Recognition of cytidine deaminase by a helical minibinder

The target is a bacterial cytidine deaminase, an enzyme that converts cytidine to uridine. Its binding site for the minibinder consists mostly of loops, with a few residues contributed by helices. All structures and effects on binding described here are computed predictions, not measurements.

Target sequence: MKNQTSIPQKQIDILVEAAQKALTKAYAPYSQFQVGAAVLTKQGQIFTGCNVENVSYGLSICAERNAIAAAVAIEGGDTIEVVAIAIANNRQILCSPCGACRQVIQELGQKATVIFQDRAGWQATSIENLLPQGFSF

Starting binder, 86 residues: SKSLERAKKILKEIDEYDDIIELIFYAVNYLSSDEATEIGILILEKYKKKKEFPQVAYFILKSLVDWGFNLEPVKEKVEEIKRENN

In silico complex, binder last:
Amino acid sequence: MKNQTSIPQKQIDILVEAAQKALTKAYAPYSQFQVGAAVLTKQGQIFTGCNVENVSYGLSICAERNAIAAAVAIEGGDTIEVVAIAIANNRQILCSPCGACRQVIQELGQKATVIFQDRAGWQATSIENLLPQGFSF
Amino acid sequence: SKSLERAKKILKEIDEYDDIIELIFYAVNYLSSDEATEIGILILEKYKKKKEFPQVAYFILKSLVDWGFNLEPVKEKVEEIKRENN
């Protein structure tokens, strides 16, 4: 685990497990790439989501946005703050947030921790510092 | 660009679906829209006769949309390949 944040490892483990459970419910018939996400809010609540594909690929909704939408629906748009988000996939390969999801995460958590994996393992870094795993290719 | 040449070298060396998915992630993160589209087309050519072609095509198009990139050249290539495979 490469952890560049202040989020405790125990909490990272909980979010990863939640994201891994969530991905099993994904609707991904077109890519067969299942993704799950777990969002930790400032209130200490955890919300999950999985990707939901559509034959019109512009209508596909990523796991991150579904998890954040669930969090907002419960905690309210005026009080929501995203502290961390974990992202897991069924192939255990690199899957960091896409450009749209980075924008959504930043909107509700400017310093949010993003937890994701590649083949070398899990890492946690801030949304501000998020870089694709391209430097280690 | 340097990133484009690296992506092309990687594509020549890989054949597994997981590796292709990771290459697509690399392309949209480090390449311009035109460069990512070029890599997408090259991937489609490599996969045009493979059983995974529909999944690869879908993933490329979805990734381009997710990053706000121009997908039209890839869409045209997908339709070209479908006609050739008929």

The site offers aromatic rings (Tyr30, Phe33, Tyr57), aliphatic side chains (Ile93, Leu94), positive charges (Arg91, Arg102, Arg119) and exposed backbone. The binder meets it mainly with helices 2 and 4. Each mutant is made from, and compared with, the best design so far, called the template.

Mutant 1. I21E replaces an isoleucine in binder helix 2 that rests against target Phe33 and Ile93. Predicted binding goes down. The mutant cannot be placed reliably on the target, so its contacts are unknown, but a carboxylate is probably costly to bury between two nonpolar side chains. The template keeps Ile21.

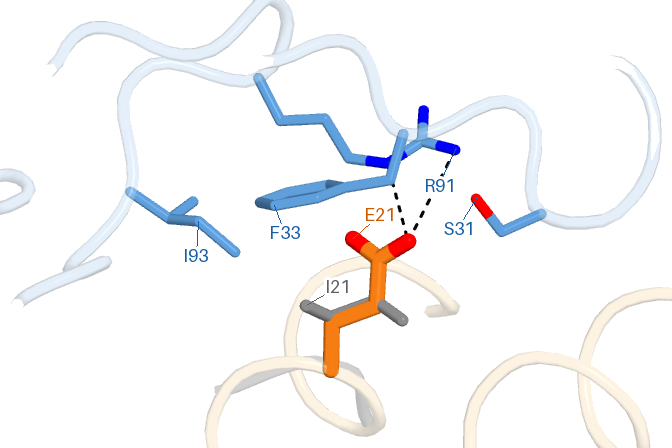
I21E beside target Phe33 and Ile93, with the old side chain in gray, the new one in orange and target residues in blue. Only one of the repeated predictions is pictured each time, with dashes for its possible hydrogen bonds; the discussion ignores those that don't recur across predictions.

Mutant 2. W67Y changes a helix 4 tryptophan that lies against target Cys98, Gly99 and Arg102. Relative to the template, computed affinity is maintained. Tyrosine gives up Arg102, keeps the other contacts and hydrogen-bonds to the Gly99 backbone, while binder Arg6 and Tyr26 reach target Phe135. These changes may roughly cancel, and the substitution is not adopted.

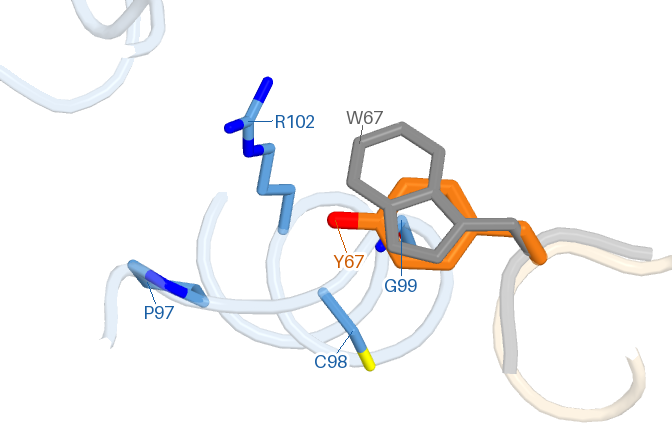
W67Y with target Cys98, Gly99 and Arg102.

Mutant 3. Q55Y and Y58V both alter helix 4. Binder Gln55 touches target Gln32, while Tyr58 sits among target Tyr30, Ser31, Glu53 and Tyr57 and hydrogen-bonds to Ser60 and the Asn54 backbone. The predicted direction for binding is downward. No dependable pose emerges. Valine probably cannot fill the space left by the ring, although the added bulk at position 55 may also matter. Neither substitution is kept.

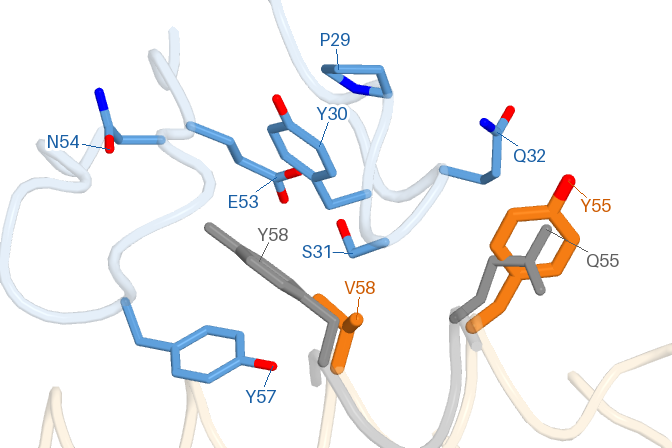
Q55Y and Y58V with target Tyr30, Gln32, Glu53 and Tyr57.

Mutant 4. R6K changes a helix 1 arginine that hydrogen-bonds to the backbone of target Phe137, and D34Y changes a helix 3 aspartate with no lasting target contact. Modelled binding stays put, as does the template. Neither new residue engages the target steadily, which suggests that the arginine's hydrogen bond is dispensable.

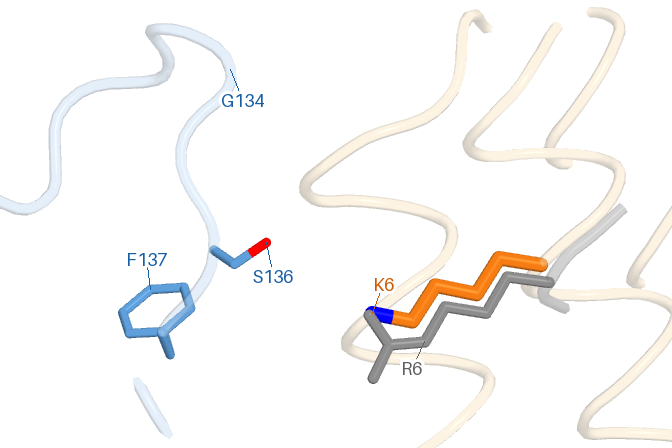
R6K near target Gly134, Ser136 and Phe137.

Mutant 5. D18F replaces a helix 2 aspartate that touches target Ile93 and forms a salt bridge with Arg91, while Y58K replaces the ring lodged against target Tyr30 and Tyr57. Predicted affinity decreases, and the template stands. The bound arrangement is uncertain. A lost charge pair or the exchange of a broad ring for a flexible cation could each account for the decline.

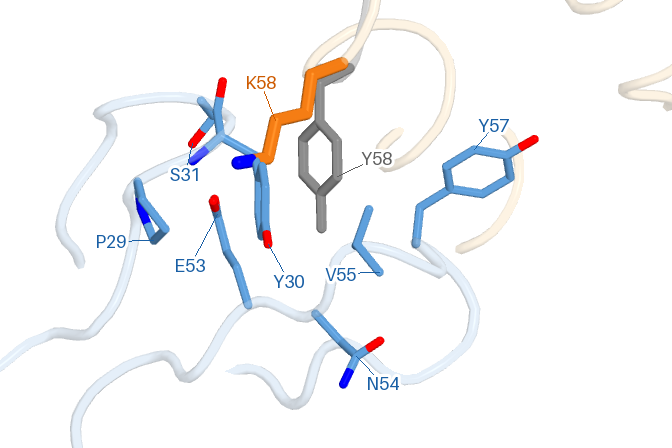
Y58K laid onto the template's pose, with target Tyr30, Glu53, Asn54 and Tyr57.

Mutant 6. F25Q changes a helix 2 phenylalanine lying on target Phe33, Leu94 and Cys95, and K75E changes a helix 5 lysine that only grazes target Tyr57. Computed binding moves upward, and this mutant becomes the template. Gln25 stays against Leu94 and hydrogen-bonds to its backbone, while Glu75 rests on Tyr57 and hydrogen-bonds to it. Either new bond could help by satisfying a polar group on the target, but their contributions cannot be separated.

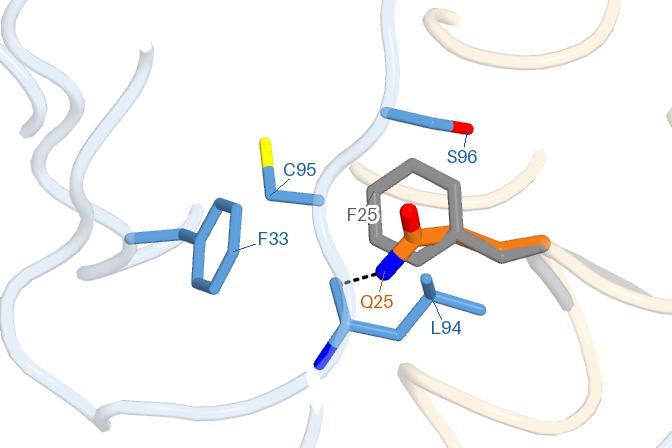
F25Q with target Phe33, Leu94, Cys95 and Ser96.

Mutant 7. Y58F removes the hydroxyl from the binder tyrosine that bonds to target Asn54 and Ser60, and V65T alters a helix 4 valine resting on target Tyr57. Binding is predicted to go down, so neither is kept. Phe58 preserves the ring contacts without the hydrogen bonds, and Thr65 merely brushes target Tyr57 and Gly58. Binder Glu22 and Gln25 also lose their bonds to the target Leu94 backbone. The missing hydroxyl is a plausible cause, though threonine may contribute.

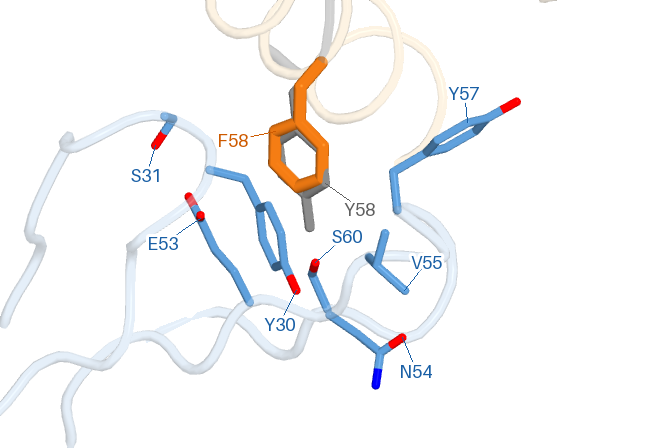
Y58F with target Tyr30, Asn54, Tyr57 and Ser60.

Mutant 8. K62M and V65S change two helix 4 residues that touch target Tyr57, with the lysine also reaching Ser60. Expected affinity is maintained, and the template is unchanged. Met62 retains the Ser60 contact, while Ser65 makes only glancing contact with target Tyr57 and Gly58. Neither the charge at position 62 nor close packing at 65 appears essential, which points toward Y58F as the liability in mutant 7.

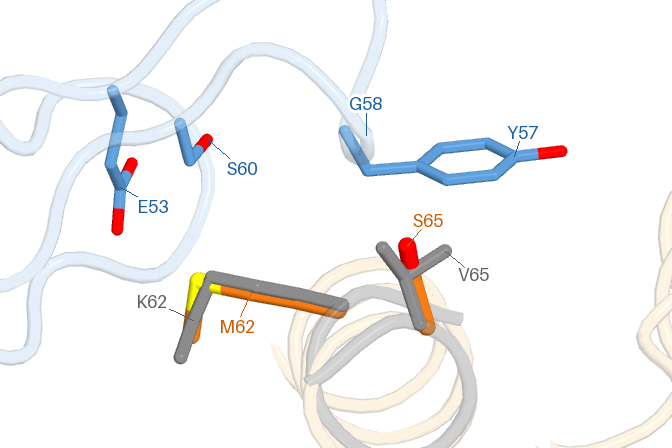
K62M and V65S with target Glu53, Tyr57, Gly58 and Ser60.

Mutant 9. Y58F, at the tyrosine bonded to target Asn54 and Ser60, is now paired with K62S, at the lysine touching target Tyr57 and Ser60. The modelled effect on binding is downward, and both are discarded. The ring again fits but makes no hydrogen bonds, and Ser62 scarcely reaches Tyr57. Two declines sharing Y58F suggest that the hydroxyl matters, although its removal is not tested alone.

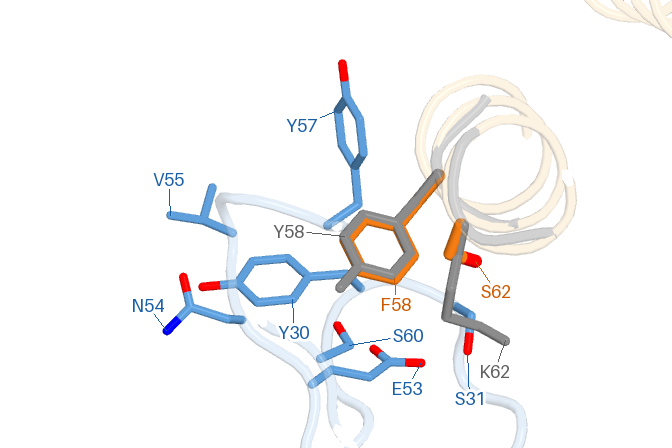
Y58F and K62S with target Glu53, Asn54, Tyr57 and Ser60.

Mutant 10. D19Q, E22V and N29F alter helix 2. Binder Asp19 and Glu22 form salt bridges with target Arg119, and Glu22 also lies on Ile93 and Leu94, bonding to the latter's backbone. Binder Asn29 hydrogen-bonds to target Arg102. Predicted binding goes down, leaving the template in place. Gln19 bonds to the target Phe137 backbone, Val22 touches Leu94 and Phe137, and Phe29 lies against Arg102, Leu131 and Pro132. These contacts apparently fail to repay the lost polar ones, even though binder Asp18 now pairs with Arg119.

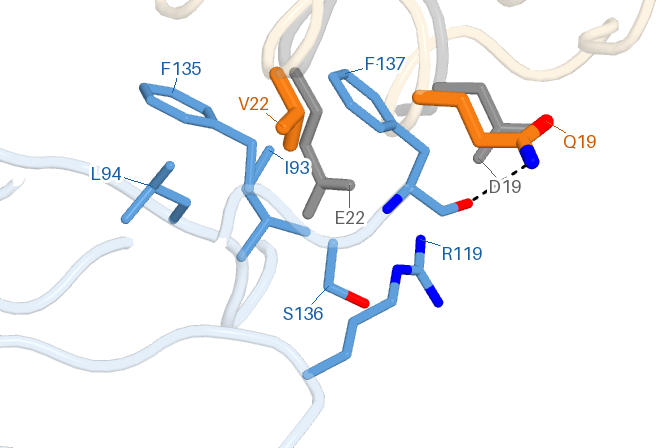
E22V and D19Q with target Leu94, Arg119 and Phe137.

Mutant 11. E22Y alone replaces the binder glutamate that links target Arg119 and the Leu94 backbone. Against the template, computed affinity decreases. Tyr22 still touches both residues but forms neither the salt bridge nor the hydrogen bond, and it loses target Ile93. Packing alone seems insufficient here, and Glu22 stays.

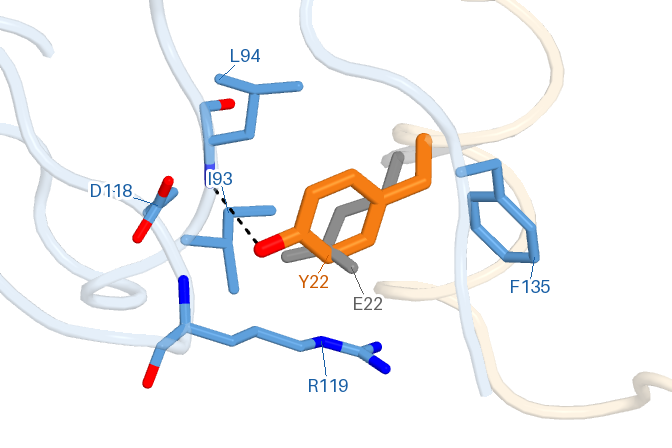
E22Y with target Ile93, Leu94 and Arg119.

Mutant 12. Y26K changes a helix 2 tyrosine that has no persistent target contact in the current template. The direction of predicted binding is upward, and the substitution is carried forward. Lys26 lies against target Leu94, Phe135 and Phe137, although binder Leu71 loses its contact with target Tyr57 and Glu75 its hydrogen bond there. No salt bridge appears, so the benefit may come from lysine's flexible hydrocarbon stem reaching nonpolar surface that the ring misses.

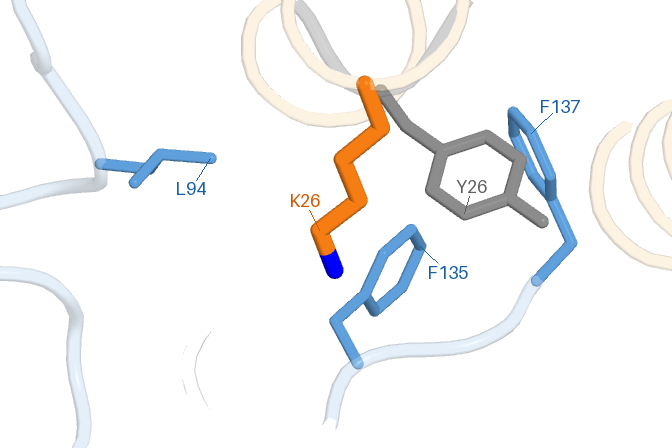
Y26K with target Leu94, Phe135 and Phe137.

Mutant 13. A27S alters a helix 2 alanine that grazes target Phe137, and Q55L replaces the glutamine resting on target Ser31 and Gln32. Computed binding stays put, and neither is adopted. Leu55 makes the same contacts as glutamine, suggesting that the amide is unnecessary. Ser27 brushes target Phe135, which binder Arg6 and Ala7 now also touch, while Lys26 leaves Phe137.

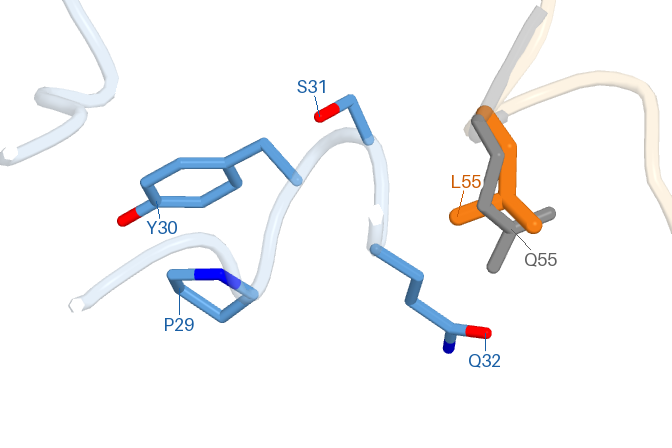
Q55L with target Ser31 and Gln32.

Mutant 14. E22N shortens and neutralizes the binder glutamate that contacts target Ile93, Leu94 and Arg119. Affinity is predicted to decrease, so the template is retained. Asn22 preserves the bond to the Leu94 backbone but loses the packing and the salt bridge. Together with the valine and tyrosine variants, this suggests that the position needs glutamate's combination of reach and negative charge.

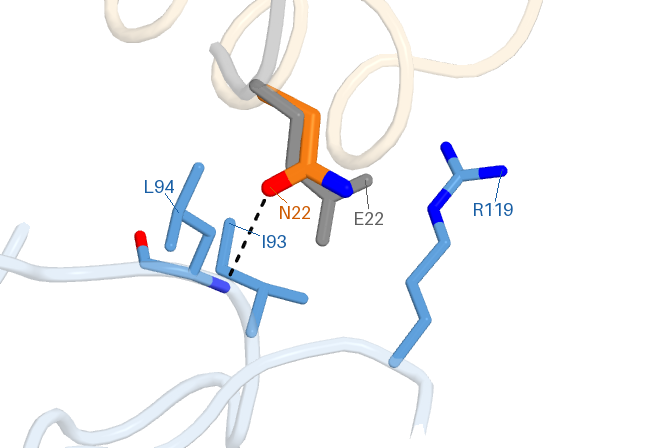
E22N with target Ile93, Leu94 and Arg119.

Mutant 15. D19Y replaces an aspartate paired with target Arg119, and Y58D replaces the tyrosine seated among target Tyr30, Ser31, Glu53, Asn54 and Tyr57. Modelled binding moves sharply downward, and both are rejected. No trustworthy pose is available. A broken salt bridge, a missing ring and a new carboxylate near Glu53 could all contribute.

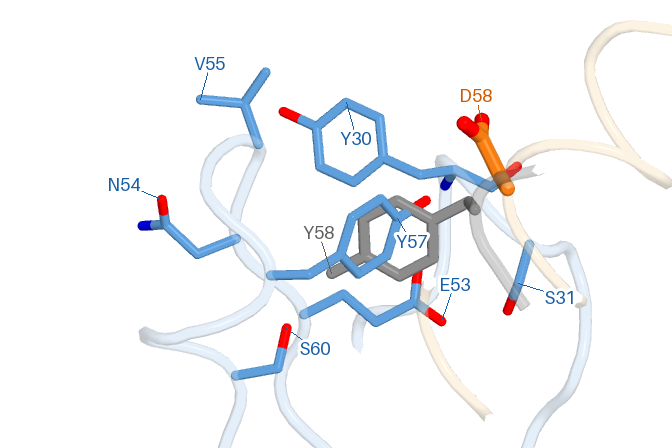
Y58D with target Tyr30, Glu53, Asn54 and Tyr57.

Mutant 16. A27K lengthens the binder alanine that lightly touches target Phe137. Predicted binding goes down, and alanine stays. Lys27 finds no steady partner, binder Arg6 and Ile10 lose Phe137, and Gln25 loses its bond to target Leu94. Since serine is tolerated here, the long, charged side chain may unsettle this end of the interface, outweighing contacts regained at target Tyr57.

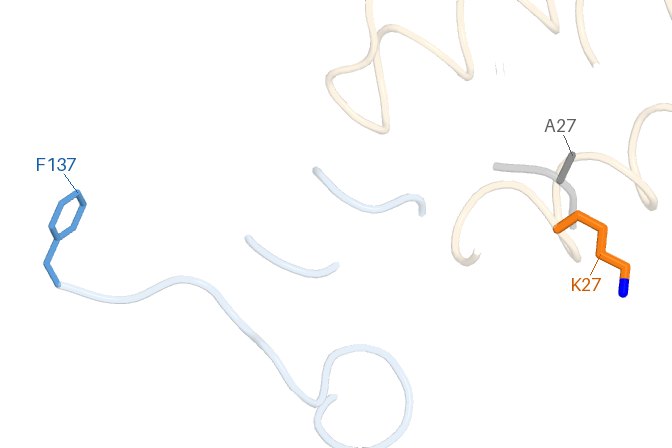
A27K near target Phe137.

Mutant 17. I20V in helix 2 and Y47F in helix 3 change residues without stable target contacts, while Q55P changes the glutamine on target Ser31 and Gln32. Computed affinity increases, and all three enter the template. Pro55 keeps the same neighbors, and Val20 and Phe47 remain outside the interface. Binder Leu71 and Glu75 re-engage target Tyr57. Proline may stiffen helix 4, or the other substitutions may adjust how the helices fit together; none can be credited alone.

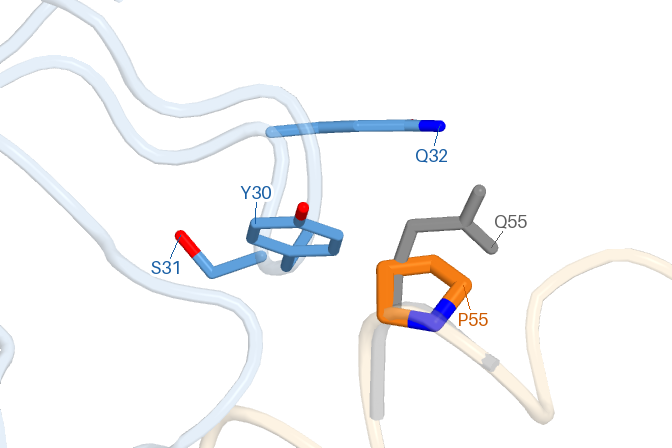
Q55P with target Tyr30, Ser31 and Gln32.

Mutant 18. L71P replaces a helix 5 leucine that leans on target Tyr57. The expected direction for binding is upward, and the mutant becomes the template. Pro71 touches the same residue, so the contacts do not explain the gain. Proline restricts the backbone and may favor a shape suited to the target.

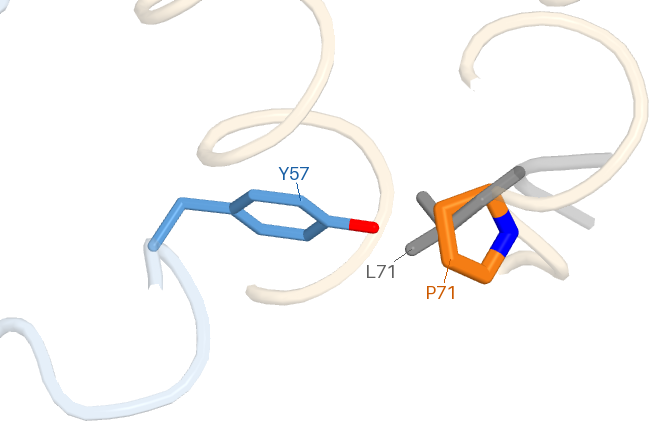
L71P beside target Tyr57.

Mutant 19. Q25Y replaces the glutamine now bonded to the backbone of target Leu94 and Ser96. D66F replaces a helix 4 aspartate that touches target Cys98 and shares a main-chain hydrogen bond with Ala100. Predicted binding goes down steeply, and neither is kept. Tyr25 lies on target Phe33, Leu94 and Cys95, like the original phenylalanine, without glutamine's bonds. Phe66 keeps the aspartate's contacts and adds target Ser60. The lost bonds at position 25 are a likely cost, consistent with mutant 6, but bulk at 66 may share the blame.

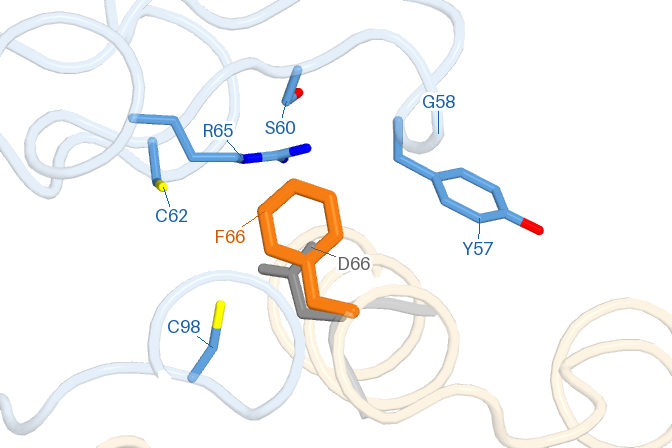
D66F with target Tyr57, Ser60, Arg65 and Cys98.

The best design overall is mutant 18, which carries I20V, F25Q, Y26K, Y47F, Q55P, L71P and K75E. It is predicted to bind far better than the starting binder, and its interface is modelled with confidence.

Final binder: SKSLERAKKILKEIDEYDDVIELIQKAVNYLSSDEATEIGILILEKFKKKKEFPPVAYFILKSLVDWGFNPEPVEEKVEEIKRENN

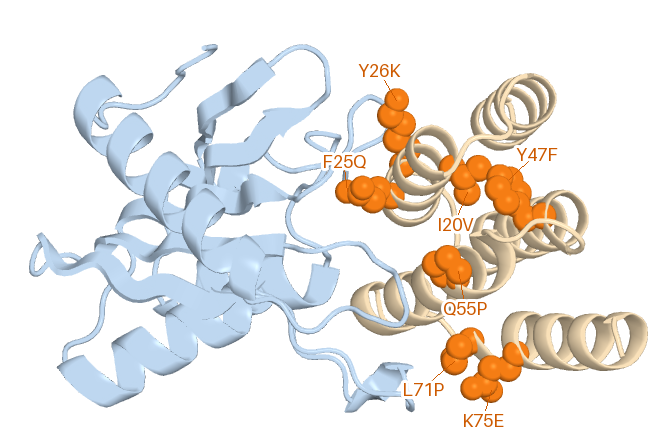
The final complex, with the target in pale blue, the binder in pale orange and side chains that differ from the start as orange spheres.

On binder helix 2, the predictions favor acidic side chains facing the target's arginines: Asp18 for Arg91, and Asp19 and Glu22 for Arg119. The evidence is firmest for Glu22, where single substitutions lower predicted binding. Position 21 is better nonpolar than acidic against target Phe33 and Ile93. Glutamine at 25 appears to suit the exposed backbone of target Leu94 and Ser96 better than an aromatic ring does, though it is only tested alongside other changes. Lysine is favored at 26, lying along Leu94, and a small residue at 27.

On helices 4 and 5, the predictions favor tyrosine at 58, with its ring against target Tyr30 and Tyr57 and its hydrogen bonds to Asn54 and Ser60. Every mutant lacking it fares worse, although each carries a second substitution. Proline is favored at 71, while Pro55 and Glu75 have support as members of beneficial combinations. Positions 62 and 65 allow some latitude, and 67 accepts tryptophan or tyrosine. The changes to avoid, on these predictions, are those that bury a carboxylate at 21, put a long cation at 27, remove the ring or hydroxyl at 58, or trade the salt bridges and backbone hydrogen bonds made by helix 2 for nonpolar contact alone.